Fitting an antibody to a DUF5615 domain

The chemical problem at this site was to cover a surface where greasy side chains, charges and exposed main chain lie close together. Burying the greasy groups pays, but each polar group stripped of water needs a new partner. The target was a DUF5615 domain-containing protein from unclassified Chloroflexota, and the binder was an antibody Fv. All structures and effects on binding described here were computed, not measured.

Target sequence: MRLLVDEALASDELMARLRTAGHHVETTEKGVLDAAVWRYAQETELTVLTGNAGDFMAEAQRTPDHHGLLVVYGERDPVKRMRAADIAGAVEHVREVCGEVLRGARLALNEWRHPPDA

Starting Fv: VH: QVQLVQSGAEVKKPGASVKVSCKASGYTIDNYFLSWVRQAPGQGIEWMGWILDKYGGINYAQKVQGRVTMTTDRSTSTAYMDLRSLRSDDTAVYYCARGRNNKKHPLEPDIGMGVWGQGTTVTVSS VL: DVVMTQSPLSLPVTLGQPASISCRSSQSLLESNGNIYLNWFQQRPGQSPRRLIYKVSNRDSGVPDRFSGSGSGTDFTLKISRVEAEDVGFYYCMQIYGMRATFGGGTKVEIK

Folding the sequences together gives this model.
């Protein structure tokens, strides 16, 4: 997939795992406004991967044909908390089911931790 | 057998809202892509979006973004499409359709609409 | 969004003769996995649509073998080898690309 990982989520481990899985992965510098991050993603056809749904939800609503929004939500239960390996695995499961291009789709990655099964 | 049974016909005034239901049997409703489409009288078919509720997935078509909300209720095995701020050009037959093909091809897109509801006529007039 | 252009708009055919319906996309439908997700639907008068063909050329269960699909890139065709009376109705192509769908404008098949 072609991903723009929000700076706050972009750990060295996460970025390495995503690149090893064959994804094109970018991130932004600190202090870049969310609106600018979102605009860049649409101009370059990147799917946004963020831990902050609130900042990008309004942008997605204004951009119905966007290139995808993958959200990692905070978990109260530490066992359910998404680590870099869990996030990378969830991205792989999304790719397996939905493919490489996600026009207009919003997904909660927490729900993709395990492979979808029939 | 997999079946999708929709709610009955609706007549609405401009500016109102409509909520169409789609009751599923023979499968777990939130485990599959569920698409909504509509067909205006004498016109072709227009895709409105899909929901994949178990996996937190949503996608709305551009023409209806901001006016539509798609939800499921697993306890009643029912999906809902809520369309707000109705206009006369929202007059159509509305369909729900399930996308999943089969288990043999898990990497195929599941929004292919292999199983359809019977349709719900929504008329928007003053 | 991908635009699907369907032709002809109306197709009067003689019973027992072949029919051919064309659908063209505004861009390539080839996904990164090498697949093309183009479906064909039949809508008989007063009925819900029914899927005939998925992924360009695969017939759904219970679809007669007189229906076949073909195509690649941007050009796709539905063929009915011998039209029967029950084939009257509307036919639609639908594309899926990037998890978004659009339909062609439809083709009315009728017996002349």
């Amino acid at each position: 997939m072609r991903l723009l990982v929000d700076e706050a989520l972009a750990s060295d481990e996460l970025m390495a795992r995503l690149r090893t899985a064959g994804h094109h992965v970018e991130t932004t510098e600190k202090g870049v406004l969310d609106a600018a991050v979102w605009r860049y993603a649409q101009e370059t056809e990147l799917t946004v991967l963020t831990g902050n749904a609130g900042d990008f939800m309004a942008e997605a609503q204004r951009t119905p044909d966007h290139h995808g929004l993958l959200v990692v939500y905070g978990e109260r239960d530490p066992v359910k908390r998404m680590r870099a390996a869990d996030i990378a695995g969830a991205v792989e499961h999304v790719r397996e089911v939905c493919g490489e291009v996600l026009r207009g789709a919003r997904l909660a990655l927490n729900e993709w931790r395990h492979p979808p099964d029939a | 057998q997999v079946q999708l049974v929709q709610s009955g016909a609706e007549v609405k005034k401009p500016g109102a809202s409509v909520k169409v239901s789609c009751k599923a049997s023979g499968y777990t409703i939130d485990n599959y892509f569920l698409s909504w489409v509509r067909q205006a009288p004498g016109q072709g078919i227009e895709w409105m979006g899909w929901i994949l509720d178990k996996y937190g997935g949503i996608n709305y078509a551009q023409k209806v973004q901001g006016r539509v909300t798609m939800t499921t209720d697993r306890s009643t095995s029912t999906a809902y499409m809520d369309l707000r701020s109705l206009r006369s050009d929202d007059t159509a037959v509305y369909y729900c359709a399930r996308g999943r093909n089969n288990k043999k091809h898990p990497l195929e897109p599941d929004i292919g609409m292999g199983v359809w509801g019977q349709g719900t006529t929504v008329t928007v007039s003053s | 969004d991908v635009v699907m252009t369907q032709s002809p708009l109306s197709l009067p055919v003689t019973l027992g003769q072949p029919a051919s319906i064309s659908c063209r996309s505004s861009q390539s439908l080839l996904e990164s996995n090498g697949n093309i997700y183009l479906n064909w639907f039949q809508q008989r008068p007063g009925q819900s649509p029914r899927r005939l063909i998925y992924k360009v050329s695969n017939r759904d269960s219970g679809v007669p073998d007189r229906f076949s699909g073909s195509g690649s890139g941007t050009d796709f065709t539905l063929k009915i080898s011998r039209v029967e009376a029950e084939d009257v109705g509307f036919y639609y192509c639908m594309q899926i690309y990037g998890m978004r769908a659009t339909f062609g404008g439809g083709t009315k098949v009728e017996i002349k």

Numbering runs sequentially along each chain, with no antibody scheme. Binder residues are labelled heavy-chain or light-chain, and unlabelled residues belong to the target. The starting Fv was the first baseline, and each variant was built on, and compared with, the best design up to that point.

Heavy-chain I58S with light-chain R100E came out far behind in the prediction. In CDR-H2, heavy-chain I58 had paired its backbone with R106 and leaned against that residue, while light-chain R100, in CDR-L3, had hydrogen-bonded to the P64 backbone and rested on R103. Serine offers less surface, and glutamate cannot donate arginine's hydrogen bonds. Either might have mattered, but the variant could not be placed reliably on the target.

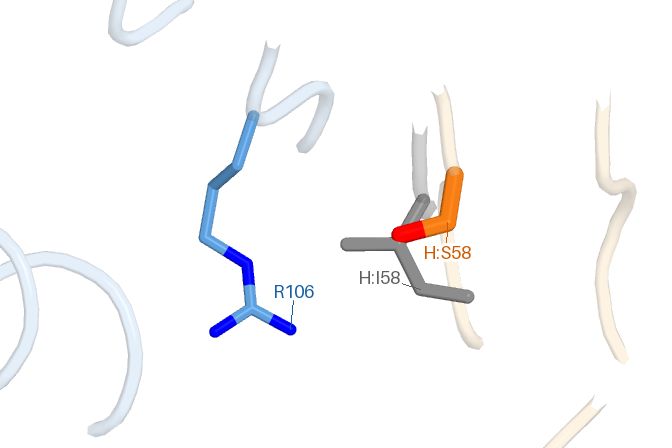
Heavy-chain I58S beside R106, with the old side chain in gray, the new one in orange and target residues in blue. Each close-up shows one of several predicted models, with close polar atoms joined by dashes; the description keeps to bonds found in a majority of the models.

Heavy-chain Y55Q/R100Q was predicted to bind much more weakly. Heavy-chain Y55, in CDR-H2, had lain against E111, W112 and P116, with its backbone hydrogen-bonded to W112, whereas heavy-chain R100, in CDR-H3, had no lasting contact. No dependable complex emerged. I would suspect the lost aromatic ring, though the mutations were not separated.

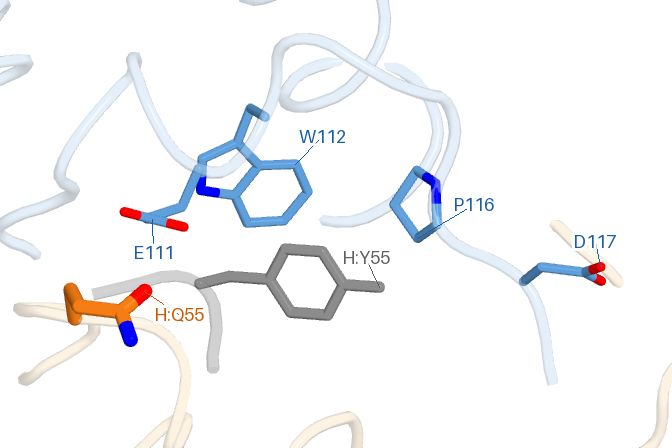
Heavy-chain Y55Q laid onto the baseline pose, near E111, W112, P116 and D117.

With heavy-chain F33Y/I58A and light-chain G98L, predicted affinity was far lower. Heavy-chain F33, in CDR-H1, had touched V97, and heavy-chain I58 and light-chain G98 had paired backbones with R106 and R103, respectively. The variant added a hydroxyl at a greasy contact, trimmed one side chain and enlarged another. Its binding mode was too uncertain to show which was at fault.

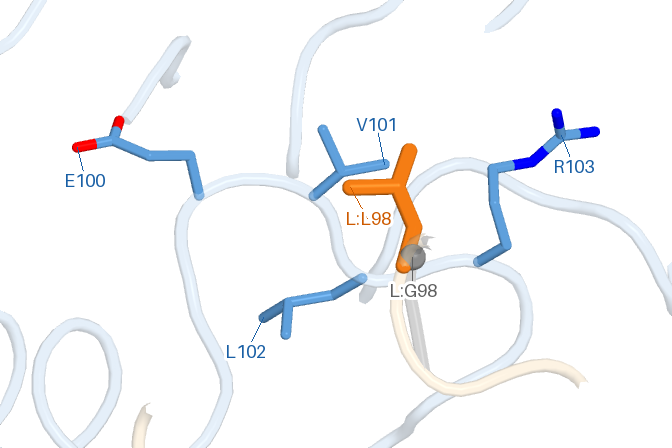
Light-chain G98L laid onto the baseline pose, near E100, V101, L102 and R103.

Combining heavy-chain G57I/L107N with light-chain G98A was predicted to be very harmful. Heavy-chain G57 had only grazed R106 and L107, heavy-chain L107 had rested on E96 from CDR-H3, and light-chain G98 had held the R103 backbone. A branched residue at heavy-chain 57 may have strained or crowded CDR-H2, but there was no trustworthy structure to check this against.

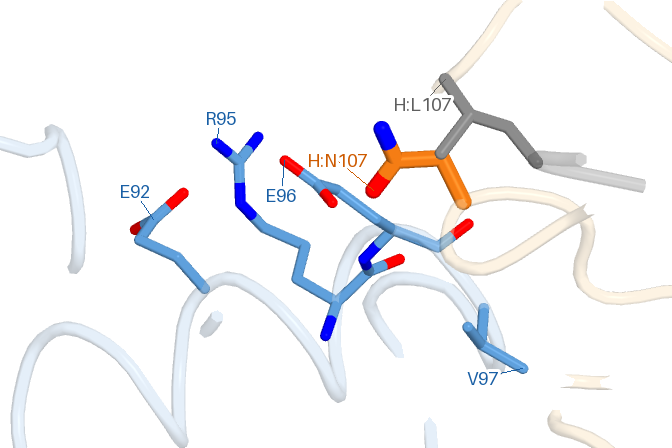
Heavy-chain L107N laid onto the baseline pose, near E92, R95, E96 and V97.

Heavy-chain N31E/P106K came out ahead in the prediction. Heavy-chain position 31, in CDR-H1, made no persistent contact with either side chain. In CDR-H3, the proline had brushed E96 and V97, the lysine brushed A118 instead, and heavy-chain P109 gained a contact with C98. Removing a proline may have let the loop resettle, although such light contacts explain little. This variant became the baseline.

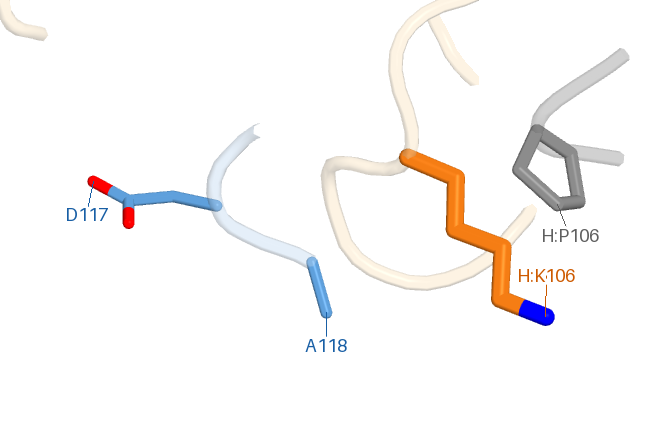
Heavy-chain P106K near D117 and A118, with the old binder laid onto the new pose.

Predicted affinity increased with heavy-chain P109L and light-chain E31R/G98D. In CDR-L1, where the glutamate had no steady partner, light-chain R31 hydrogen-bonded to the C98 backbone, a natural role for arginine. Light-chain D98 kept the backbone pairing with R103 and added contact with V101 and R103, so glycine was not required there. Heavy-chain L109 gave up C98 and skimmed V97. Elsewhere, heavy-chain L107 reached W112 and light-chain M99 reached L102, while light-chain S32 left E100. A fuller grip on the target's loop probably helped, and all three mutations were carried forward.

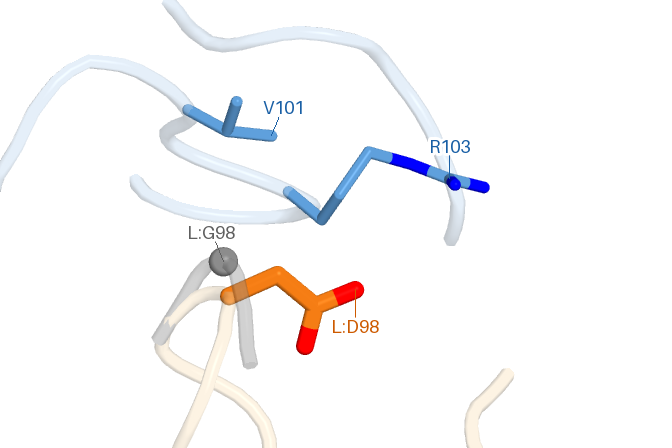
Light-chain G98D beside V101 and R103.

Heavy-chain Y55L/G56P/L107F fell far behind in the prediction. Heavy-chain Y55 had by now been pairing its backbone with A108 as well as holding E111 and W112, and the leucine kept none of this. Heavy-chain G56 had skimmed R106 through A108; the proline pressed on A108 but had no amide hydrogen to offer. Heavy-chain F107 met P115 where the leucine had met V97 and W112. Light-chain S32 gained a hydrogen bond to E100, and light-chain M99 lost L102. The loosening of CDR-H2 seemed the likeliest cause.

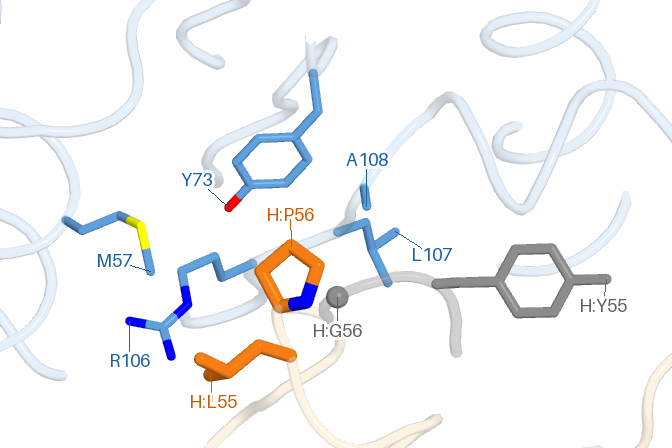
Heavy-chain Y55L/G56P near M57, Y73, R106, L107 and A108, with the old binder laid onto the new pose.

Heavy-chain R100G/K103P was predicted to bind more tightly. Neither of the old CDR-H3 residues had a steady contact in the baseline, nor did the new glycine. Heavy-chain P103, however, lay against W112 and hydrogen-bonded through its backbone to H93, and proline's ring suits an aromatic face. Heavy-chain K104 gained a backbone pairing with D117, while heavy-chain L107 let go of V97 and W112. The pair apparently reseated the loop, and both mutations entered the baseline.

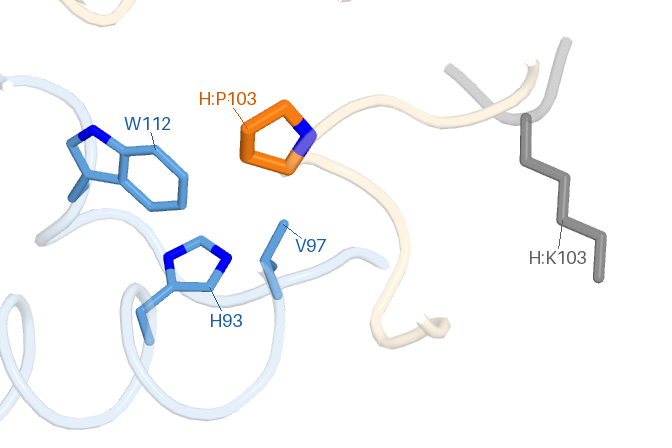
Heavy-chain K103P near H93, V97 and W112, with the old binder laid onto the new pose.

For heavy-chain P103E/K106P, predicted affinity was about unchanged. Heavy-chain P103 had held H93 and W112, and heavy-chain K106 had by then formed a salt bridge with E96 and touched P116. Neither replacement kept a contact, and the heavy-chain K104 bond to D117 went too. Light-chain R31 gained a hydrogen bond to the V97 backbone and contact with C98. Either that compensated, or those CDR-H3 contacts were worth less than they looked. The baseline stayed as it was.

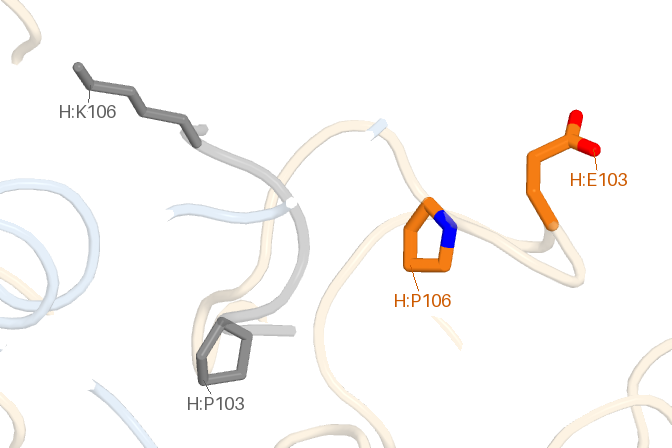
Heavy-chain P103E/K106P, with the old binder laid onto the new pose and no target residue close enough to draw.

Predicted affinity decreased sharply with heavy-chain W50G/N59E. In CDR-H2, heavy-chain W50 had covered A105, and heavy-chain N59 had hydrogen-bonded to the R103 backbone while touching G104 and A105. The variant found no well-defined position on the target. Glycine would leave a cavity and glutamate lacks asparagine's donor, so both were plausible causes.

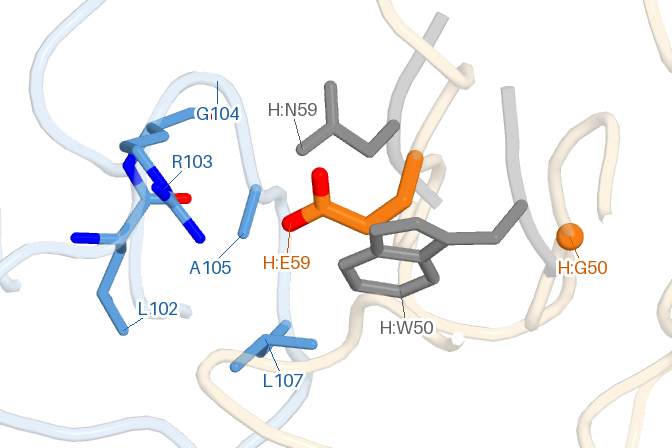
Heavy-chain W50G/N59E near L102, R103, G104, A105 and L107.

Heavy-chain G56V with light-chain R31Q had much lower predicted affinity. Heavy-chain G56 had paired its backbone with A108, and light-chain R31 had bonded to the C98 backbone and lain against G99. Valine may not fit so close an approach, and glutamine has less reach and no charge, but the modelled complex was too doubtful to tell.

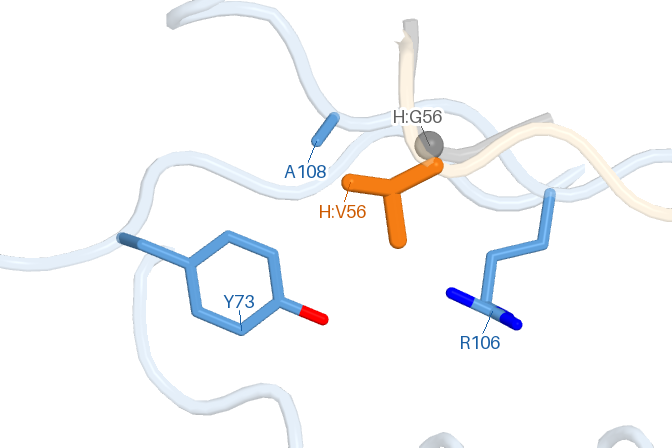
Heavy-chain G56V near Y73, R106 and A108.

Heavy-chain L52T/Y55I with light-chain R100I was predicted to be strongly harmful. Heavy-chain L52 and Y55 had both bordered W112 from CDR-H2, with the tyrosine also engaging A108 and E111, and light-chain R100 had held P64 and R103. No convincing arrangement remained. Smaller side chains would probably cover W112 less well, and isoleucine cannot replace arginine's hydrogen bond.

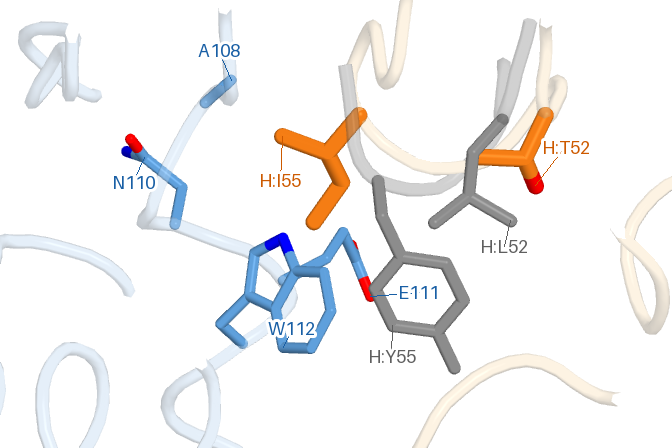
Heavy-chain L52T/Y55I laid onto the baseline pose, near A108, N110, E111 and W112.

Heavy-chain Y55F/K106P with light-chain M99L was predicted to bind far more weakly. Heavy-chain F55 kept the A108 pairing and the contacts with E111 and W112, but lost its backbone hydrogen bond to W112. Light-chain L99 touched C98 and L102 as methionine had. CDR-H3 lost its hold on E96, P116, H93, W112 and D117, while light-chain R31 gained contacts with V97 and C98. Those same shifts had accompanied heavy-chain P103E/K106P at no predicted cost, so suspicion fell on the two conservative mutations, though the contacts hardly explain so large a drop.

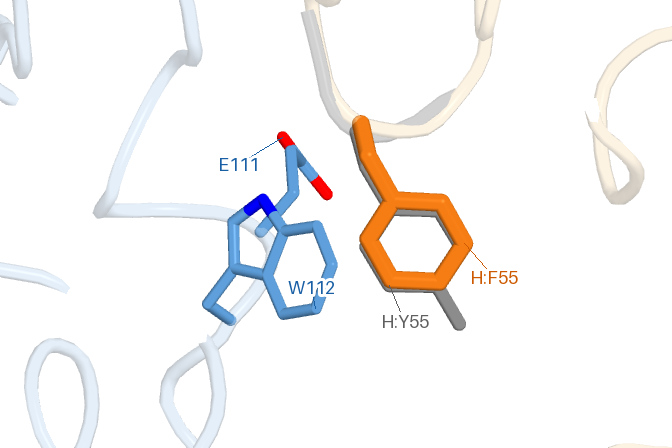
Heavy-chain Y55F beside E111 and W112.

Heavy-chain G57L/P103S came out far behind in the prediction. Heavy-chain G57 had sat just off R106 and L107, and heavy-chain P103 had engaged H93 and W112. The variant could not be positioned with any certainty. Since heavy-chain 103 had accepted both lysine and glutamate, the bulk at heavy-chain 57 was the likelier problem.

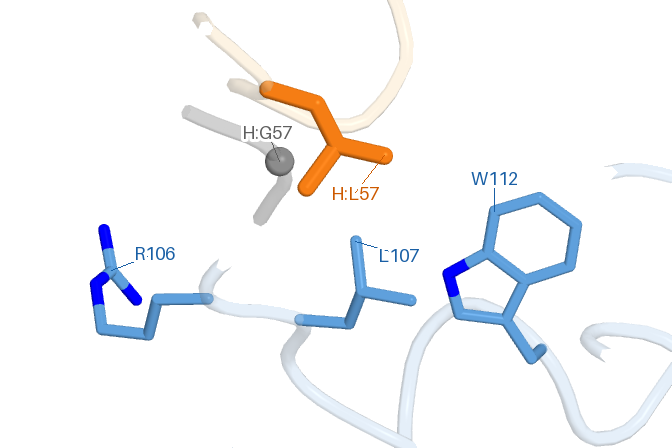
Heavy-chain G57L near R106, L107 and W112.

The best design overall carried heavy-chain N31E/R100G/K103P/P106K/P109L and light-chain E31R/G98D. It came out far ahead of the start in the prediction, with a confidently modelled interface.

Final Fv: VH: QVQLVQSGAEVKKPGASVKVSCKASGYTIDEYFLSWVRQAPGQGIEWMGWILDKYGGINYAQKVQGRVTMTTDRSTSTAYMDLRSLRSDDTAVYYCARGGNNPKHKLELDIGMGVWGQGTTVTVSS VL: DVVMTQSPLSLPVTLGQPASISCRSSQSLLRSNGNIYLNWFQQRPGQSPRRLIYKVSNRDSGVPDRFSGSGSGTDFTLKISRVEAEDVGFYYCMQIYDMRATFGGGTKVEIK

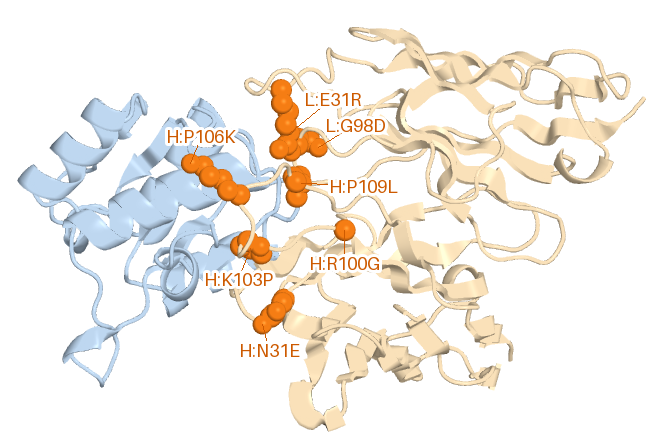
The final complex, with the target in pale blue, the binder in pale orange and side chains that differ from the start as orange spheres.

The predictions favored a binder that satisfied this target's exposed backbone and covered W112, although every mutation was tested alongside others, so individual roles remain inferences. CDR-H2 carried much of the interface, with heavy-chain I58 pairing with R106, and heavy-chain Y55 and G56 with A108. The favored side chains were tyrosine at heavy-chain 55, large hydrophobics at heavy-chain 50, 52 and 58, glycine at heavy-chain 56 and 57, and a hydrogen-bond donor at heavy-chain 59. On the light chain, the predictions favored arginines at 31 and 100 to reach the C98 and P64 backbones, aspartate at 98 beside R103, and methionine at 99 against C98 and L102. CDR-H3 was more forgiving, with heavy-chain P103 and K106 useful candidates but replaceable together. They argued against filling the CDR-H2 glycines, shrinking the side chains around W112 and A105, or removing the donors that face the target's backbone.